A lone tryptophan marks one end of the largely helical binding site on FliT, a flagellar protein from Gammaproteobacteria and the target of this 82-residue minibinder. All structures and binding effects described here are computed predictions, not measurements.

Target sequence: MADTRHQLLDEALALTERMARLGDGDDWQAVIELEPQRRQLLQRAFATQLPVDEIMAERVRTILDLDKHLMALTVAARDRIAGDISRSSKGRAAANAYRAAGA

Starting binder: MRLRRRLERLKREVERLDGRDLEELLRVALEIIDLFKEAREEGDEEIREEASELLQRAMSMAEGFSPGGFITDTERDIVRGR

The binder's helix 2 lies along the target from D53 to M71, helix 3 meets target F46 and the loop after it, and helix 4 reaches toward the tryptophan, W28. Each design modifies the running best, initially the starting binder, and every substitution is in the binder.

## Design 1

Is the binder predicted to be worse after I33→M/F36→N than the running best is? Yes, it is expected to bind far worse. In helix 2, I33 originally rests against target V60 and R61, and F36 against target D53 and A57. The variant cannot be placed reliably. Losing a broad aromatic surface may be costly, but neither substitution is tested alone.

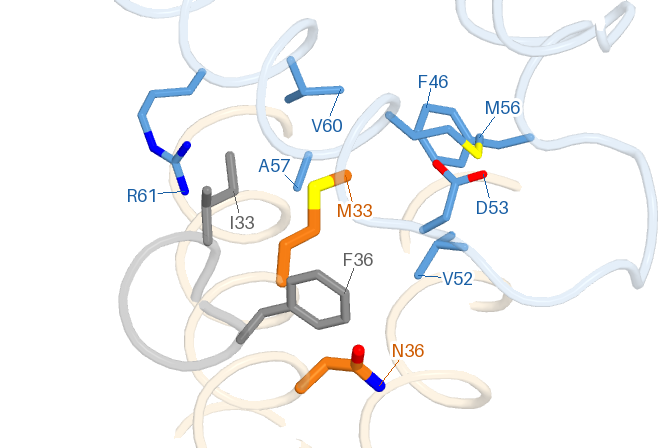
I33→M/F36→N near target D53, A57, V60 and R61, with old side chains gray, new ones orange and target residues blue. Here and below, any dashes link polar atoms that lie close in one sampled model; the description keeps to bonds found in a majority of the models.

## Design 2

What does L26→W/G68→K do to predicted affinity? It lowers it. In helix 2, L26 touches target D67, K68 and M71; tryptophan exchanges K68 for L64, and binder L22 loses target M71. In helix 4, the new lysine hydrogen-bonds through its backbone to target E35, which glycine only grazes, but brings positive charge near target R39. Repulsion or added bulk could be responsible.

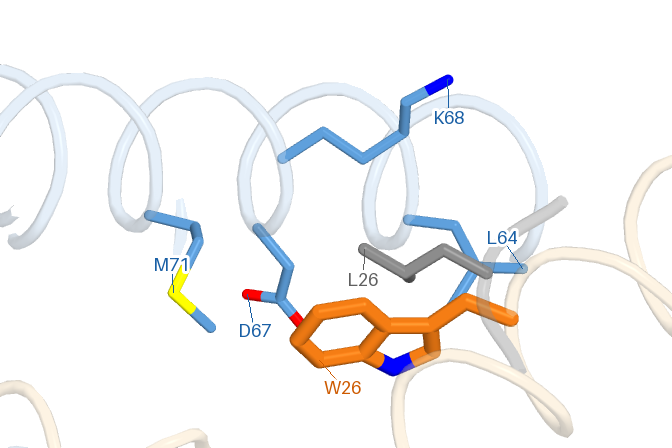
L26→W beside target L64, D67, K68 and M71.

## Design 3

Does S52→E improve modelled recognition of the target? No, predicted recognition worsens greatly. S52, in helix 3, hydrogen-bonds to the backbone of target V52, while the variant has no dependable bound arrangement. Glutamate is longer, charged and unable to donate a side-chain hydrogen bond, so it probably fits poorly against this loop.

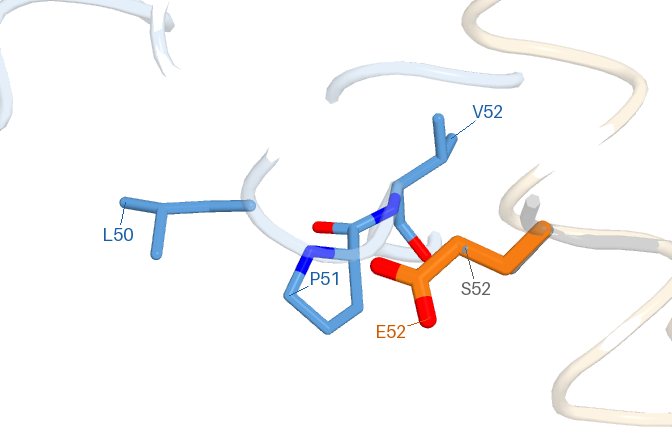
S52→E, laid onto the earlier pose, with target L50, P51 and V52.

## Design 4

Is predicted binding worse after K37→E? No, the design is expected to bind better and becomes the running best. In helix 2, lysine's salt bridge to target E58 gives way to one between glutamate and target R61. Binder D34 also pairs with that arginine, suggesting that two neighbouring carboxylates suit its broad, positive guanidinium group.

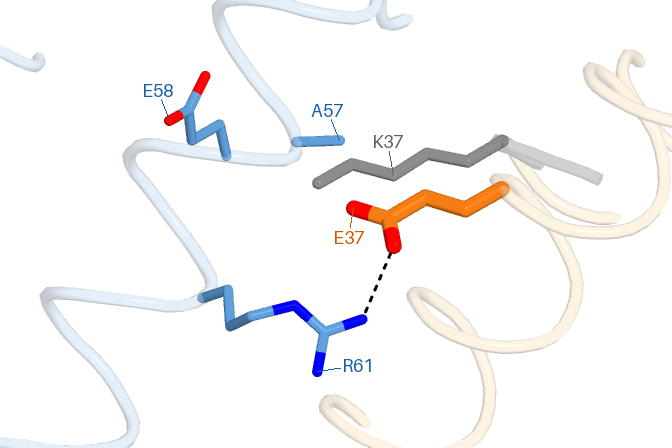
K37→E beside target A57, E58 and R61.

## Design 5

What does L30→F/F70→W do to computed affinity? It lowers it sharply. In helix 2, phenylalanine keeps leucine's contacts with target R61 and L64 but meets D65 instead of K68. In helix 4, tryptophan settles against target M71 and T74, which F70 only brushes. Binder Q56 also gains a hydrogen bond to the backbone of target T48, so the contacts do not explain the drop.

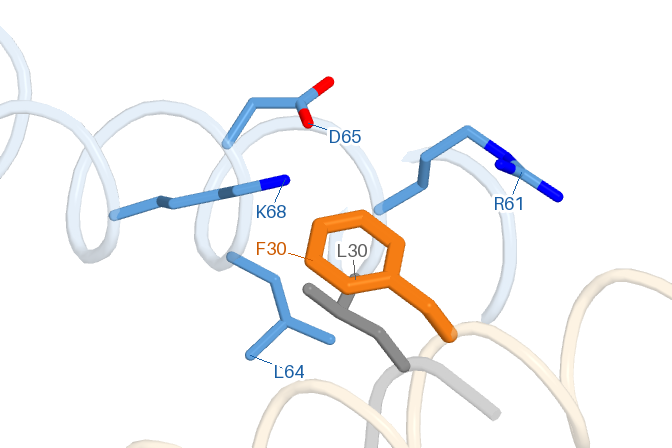
L30→F among target R61, L64, D65 and K68.

## Design 6

Does E37→Y confer better predicted recognition? No, modelled recognition is far worse. Tyrosine lies against target E54 and A57 and hydrogen-bonds to the E54 backbone, but gives up the salt bridge to target R61. With glutamate outranking both lysine and tyrosine, negative charge appears more valuable here than extra packing.

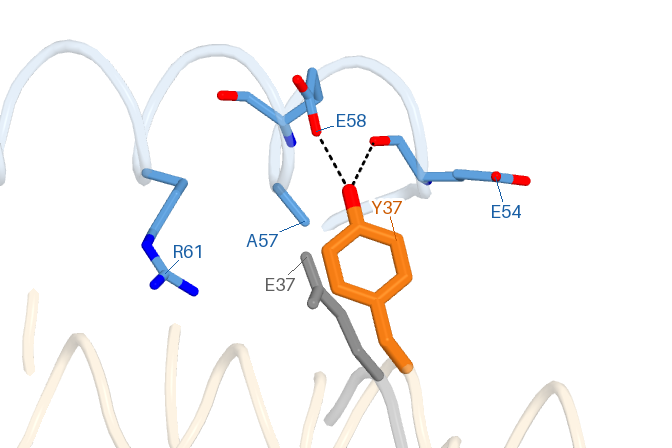
E37→Y with target E54, A57, E58 and R61.

## Design 7

Does I33→F/P67→L make a worse predicted binder than the running best? Yes, by a wide margin. Position 33 keeps target R61 but trades V60 for A57, while position 67, in helix 4, moves from target D67 to M71. Target R61 loses both its contact with binder L30 and its salt bridge to binder D34, hinting that the larger ring disturbs helix 2, though removing proline may also matter.

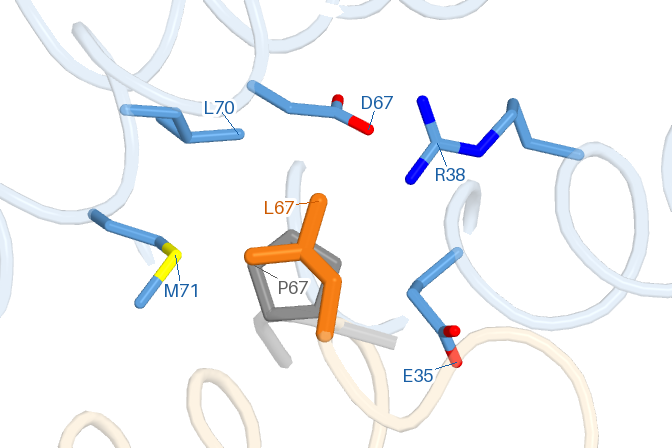
P67→L near target D67, L70 and M71.

## Design 8

How does I71→K/I78→A affect expected affinity? It reduces it greatly. In helix 4, I71 touches target W28 and T74, and I78 touches target R78 and I81. Lysine shifts to target I32, alanine makes no lasting contact, and binder T74 loses target R78. The pair probably strips useful nonpolar packing from this end of the site.

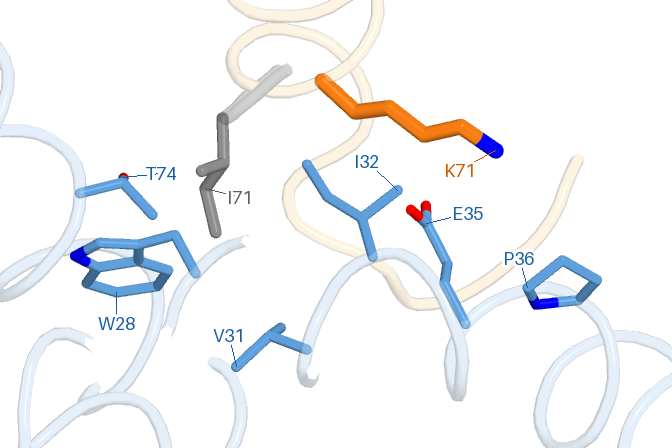
I71→K with target W28, I32, E35 and T74.

## Design 9

Is computed recognition improved by L22→K/I71→A? No, it is predicted to worsen. L22, in helix 2, leans on target M71, and I71 on target W28 and T74; neither replacement holds a steady contact. Binder S66 also loses its hydrogen bond to target E35. Binder I78 picks up target W28 and A77, apparently too little to compensate.

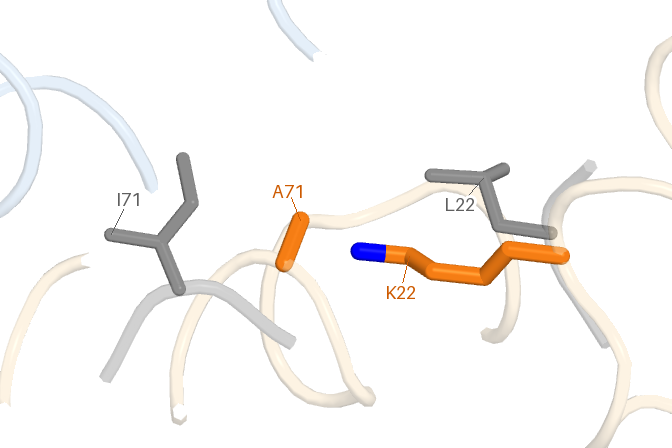
L22→K/I71→A, with the old binder laid onto the new pose and no target residue near enough to draw.

## Design 10

Is the binder expected to be worse after L30→H/R40→G? Yes, predicted binding weakens. Histidine keeps target L64 and K68 and hydrogen-bonds to D65, but loses R61. Further along helix 2, glycine removes R40's packing and salt bridge with target E54. Those losses, or glycine's tendency to loosen helices, may outweigh the new bond.

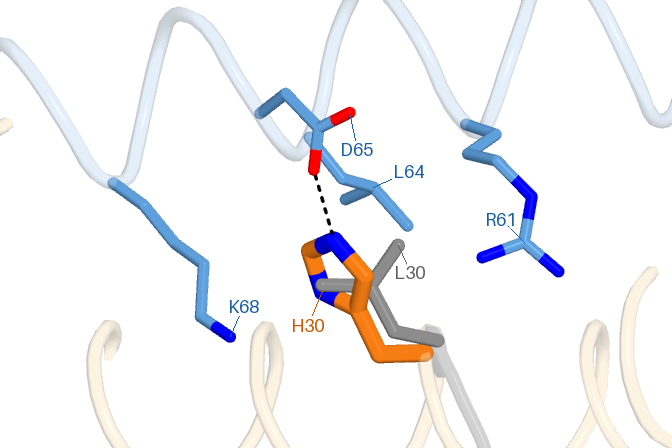
L30→H among target R61, L64, D65 and K68.

## Design 11

What does P67→K/I71→T do to modelled affinity? It lowers it steeply. Lysine gives up proline's contact with target D67 and finds no stable partner. Threonine leaves target W28 and T74 to hydrogen-bond with target E35, which loses its bond to binder S66. Binder E75 now reaches target I32 but also nears E35, a possible source of repulsion.

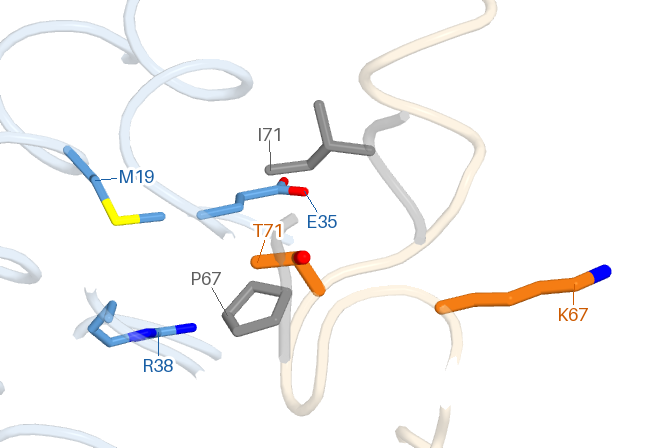
P67→K/I71→T, with the old binder laid onto the new pose, near target M19, E35 and R38.

## Design 12

Does E37→W/M59→F improve predicted recognition? No, computed recognition is much poorer. Tryptophan covers target E54, A57 and E58 but cannot form the salt bridge to R61. In helix 3, phenylalanine retains methionine's contacts with target F46 and V60 and adds L64. The echo of E37→Y points to the lost charge, leaving the effect of M59→F uncertain.

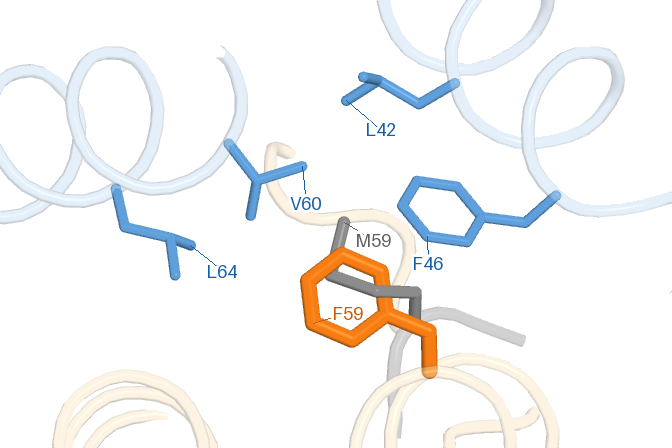
M59→F with target L42, F46, V60 and L64.

## Design 13

Is modelled binding worse with S52→Y/M59→L than in the running best? Yes, far worse. Beforehand, S52 touches target V52 and hydrogen-bonds to its backbone, while M59 rests on target F46 and V60. Afterwards, no trustworthy placement emerges. As with glutamate, position 52 may lack room for a larger residue, although leucine could contribute.

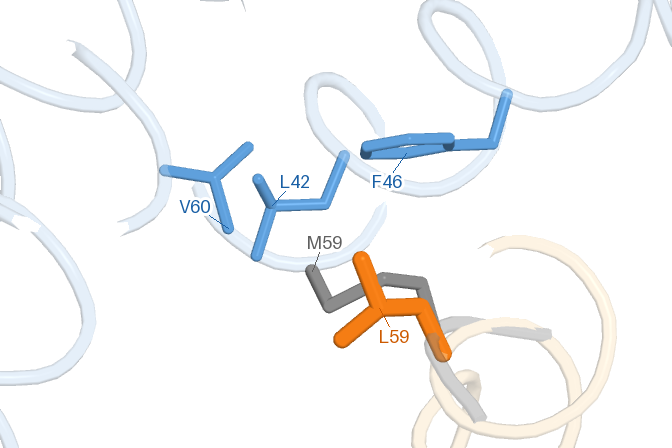
M59→L, laid onto the earlier pose, with target L42, F46 and V60.

## Design 14

What happens to predicted affinity with D34→Y/P67→H? It falls greatly. In helix 2, D34's salt bridge to target R61 becomes a glancing tyrosine contact with target R61 and D65. Histidine keeps proline's contact with target D67, adds L70, and forms hydrogen bonds with target D67 and E35. These gains seem unable to offset losing the charge pair or proline's rigidity.

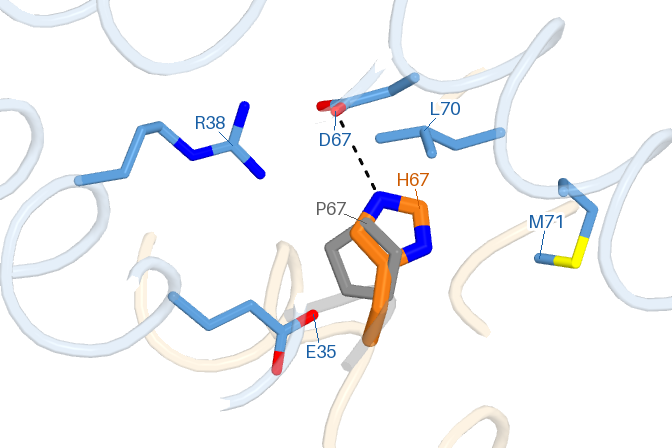
P67→H near target E35, D67 and L70.

## Design 15

Does L25→F/Q56→N confer better modelled recognition? Yes, predicted recognition improves, and both substitutions join K37→E in the running best. In helix 2, L25 has no steady target contact, and phenylalanine only skims target L64. In helix 3, asparagine gives up glutamine's contact with target F46, keeps its Q49 packing and L50 backbone bond, and adds hydrogen bonds with Q49.

Binder S60 also bonds to target Q49, and binder F65 shifts from target L64 to L42. The shorter amide may fit the loop better, but neither substitution can take sole credit.

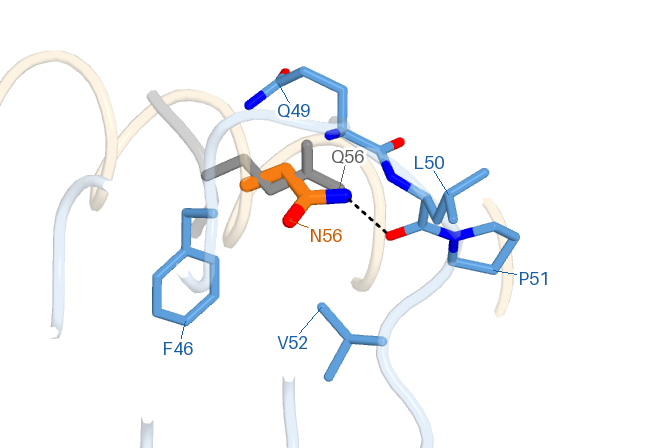
Q56→N beside target F46, Q49 and L50.

## Design 16

Is the binder predicted to be worse after F36→R/N56→D? Yes, it is expected to bind far worse. F36 normally covers target V52, D53 and A57, and N56 bonds to the backbone of target Q49 and L50. The variant's position is too uncertain to assign contacts. Arginine puts charge in place of a nonpolar ring, and aspartate lacks the amide's hydrogen-bond donor; either could hurt.

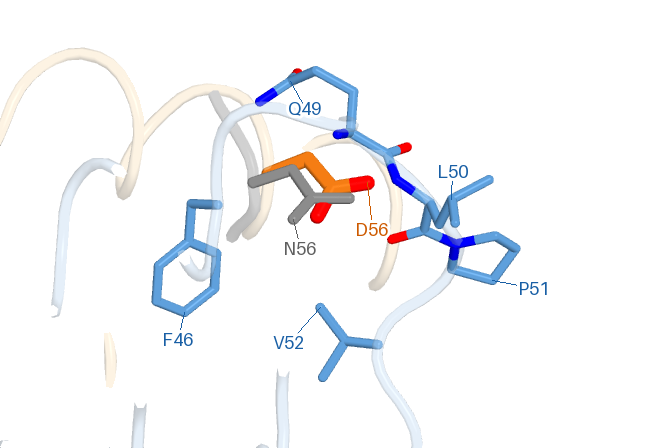
N56→D, laid onto the earlier pose, with target F46, Q49 and L50.

## Design 17

What does I33→D/N56→L do to computed affinity? It lowers it drastically. I33's packing against target V60 and R61 and N56's bonds to the target loop give way to a complex with no reliable arrangement. Burying aspartate near target V60 is plausibly costly even with R61 nearby, and leucine's side chain cannot hydrogen-bond.

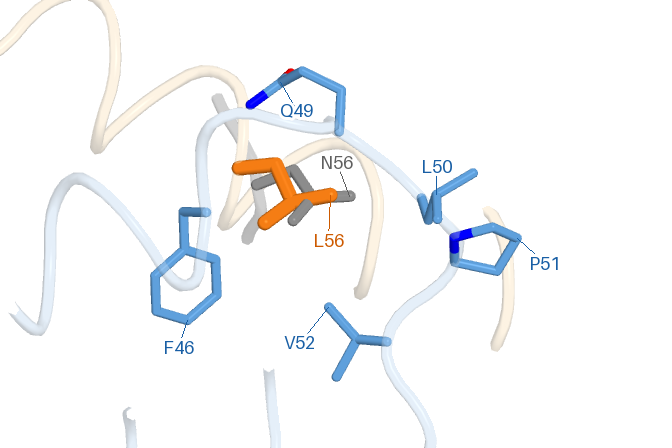
N56→L, laid onto the earlier pose, with target Q49, L50 and V52.

## Design 18

Does L22→P/E75→A improve expected recognition? Yes, predicted recognition improves, and both substitutions are kept. Proline preserves leucine's contact with target M71. In helix 4, E75 has no steady partner, whereas alanine nestles against target W28 and I32. Binder M59 gains target L64, binder F65 moves from target L42 to R39 and Q43, and binder F70 loses target T74. A methyl group probably suits the nonpolar W28 patch better than a carboxylate, though proline may share the credit.

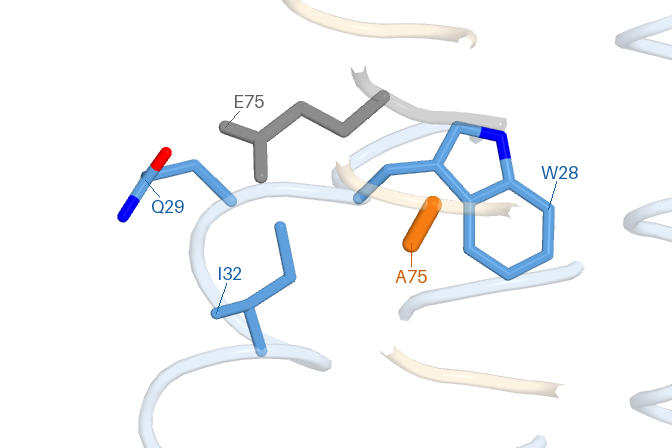
E75→A beside target W28, Q29 and I32.

## The binder and its target

The overall best is design 18, which carries L22→P/L25→F/K37→E/Q56→N/E75→A. It is predicted to bind far better than the starting binder, with a confidently modelled interface.

Final binder: MRLRRRLERLKREVERLDGRDPEEFLRVALEIIDLFEEAREEGDEEIREEASELLNRAMSMAEGFSPGGFITDTARDIVRGR

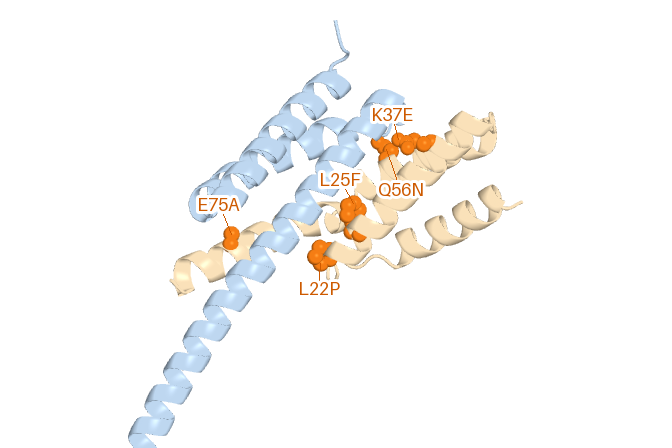
The final complex, with the target pale blue, the binder pale orange and side chains that differ from the start as orange spheres.

Along binder helix 2, the predictions favor acidic residues at 34 and 37 facing target R61, nonpolar L26, L30, I33 and F36 beside them, and R40 paired with target E54. In helix 3, they favor short hydrogen-bonding side chains, S52 and N56, against the target's Q49 to V52 loop, with binder M59 over target F46 and V60. In helix 4, they favor keeping P67 and hydrophobic F70, I71 and I78, with a small nonpolar residue at 75 against target W28 and I32.

The predictions disfavor large residues at binder position 52, aromatic rings in place of the acids, and polar or shortened replacements for the interface isoleucines. Extra bulk and new contacts do not by themselves bring better predicted binding. The evidence is clearest at 37 and 52, the only positions changed alone; the other preferences are inferred from paired substitutions.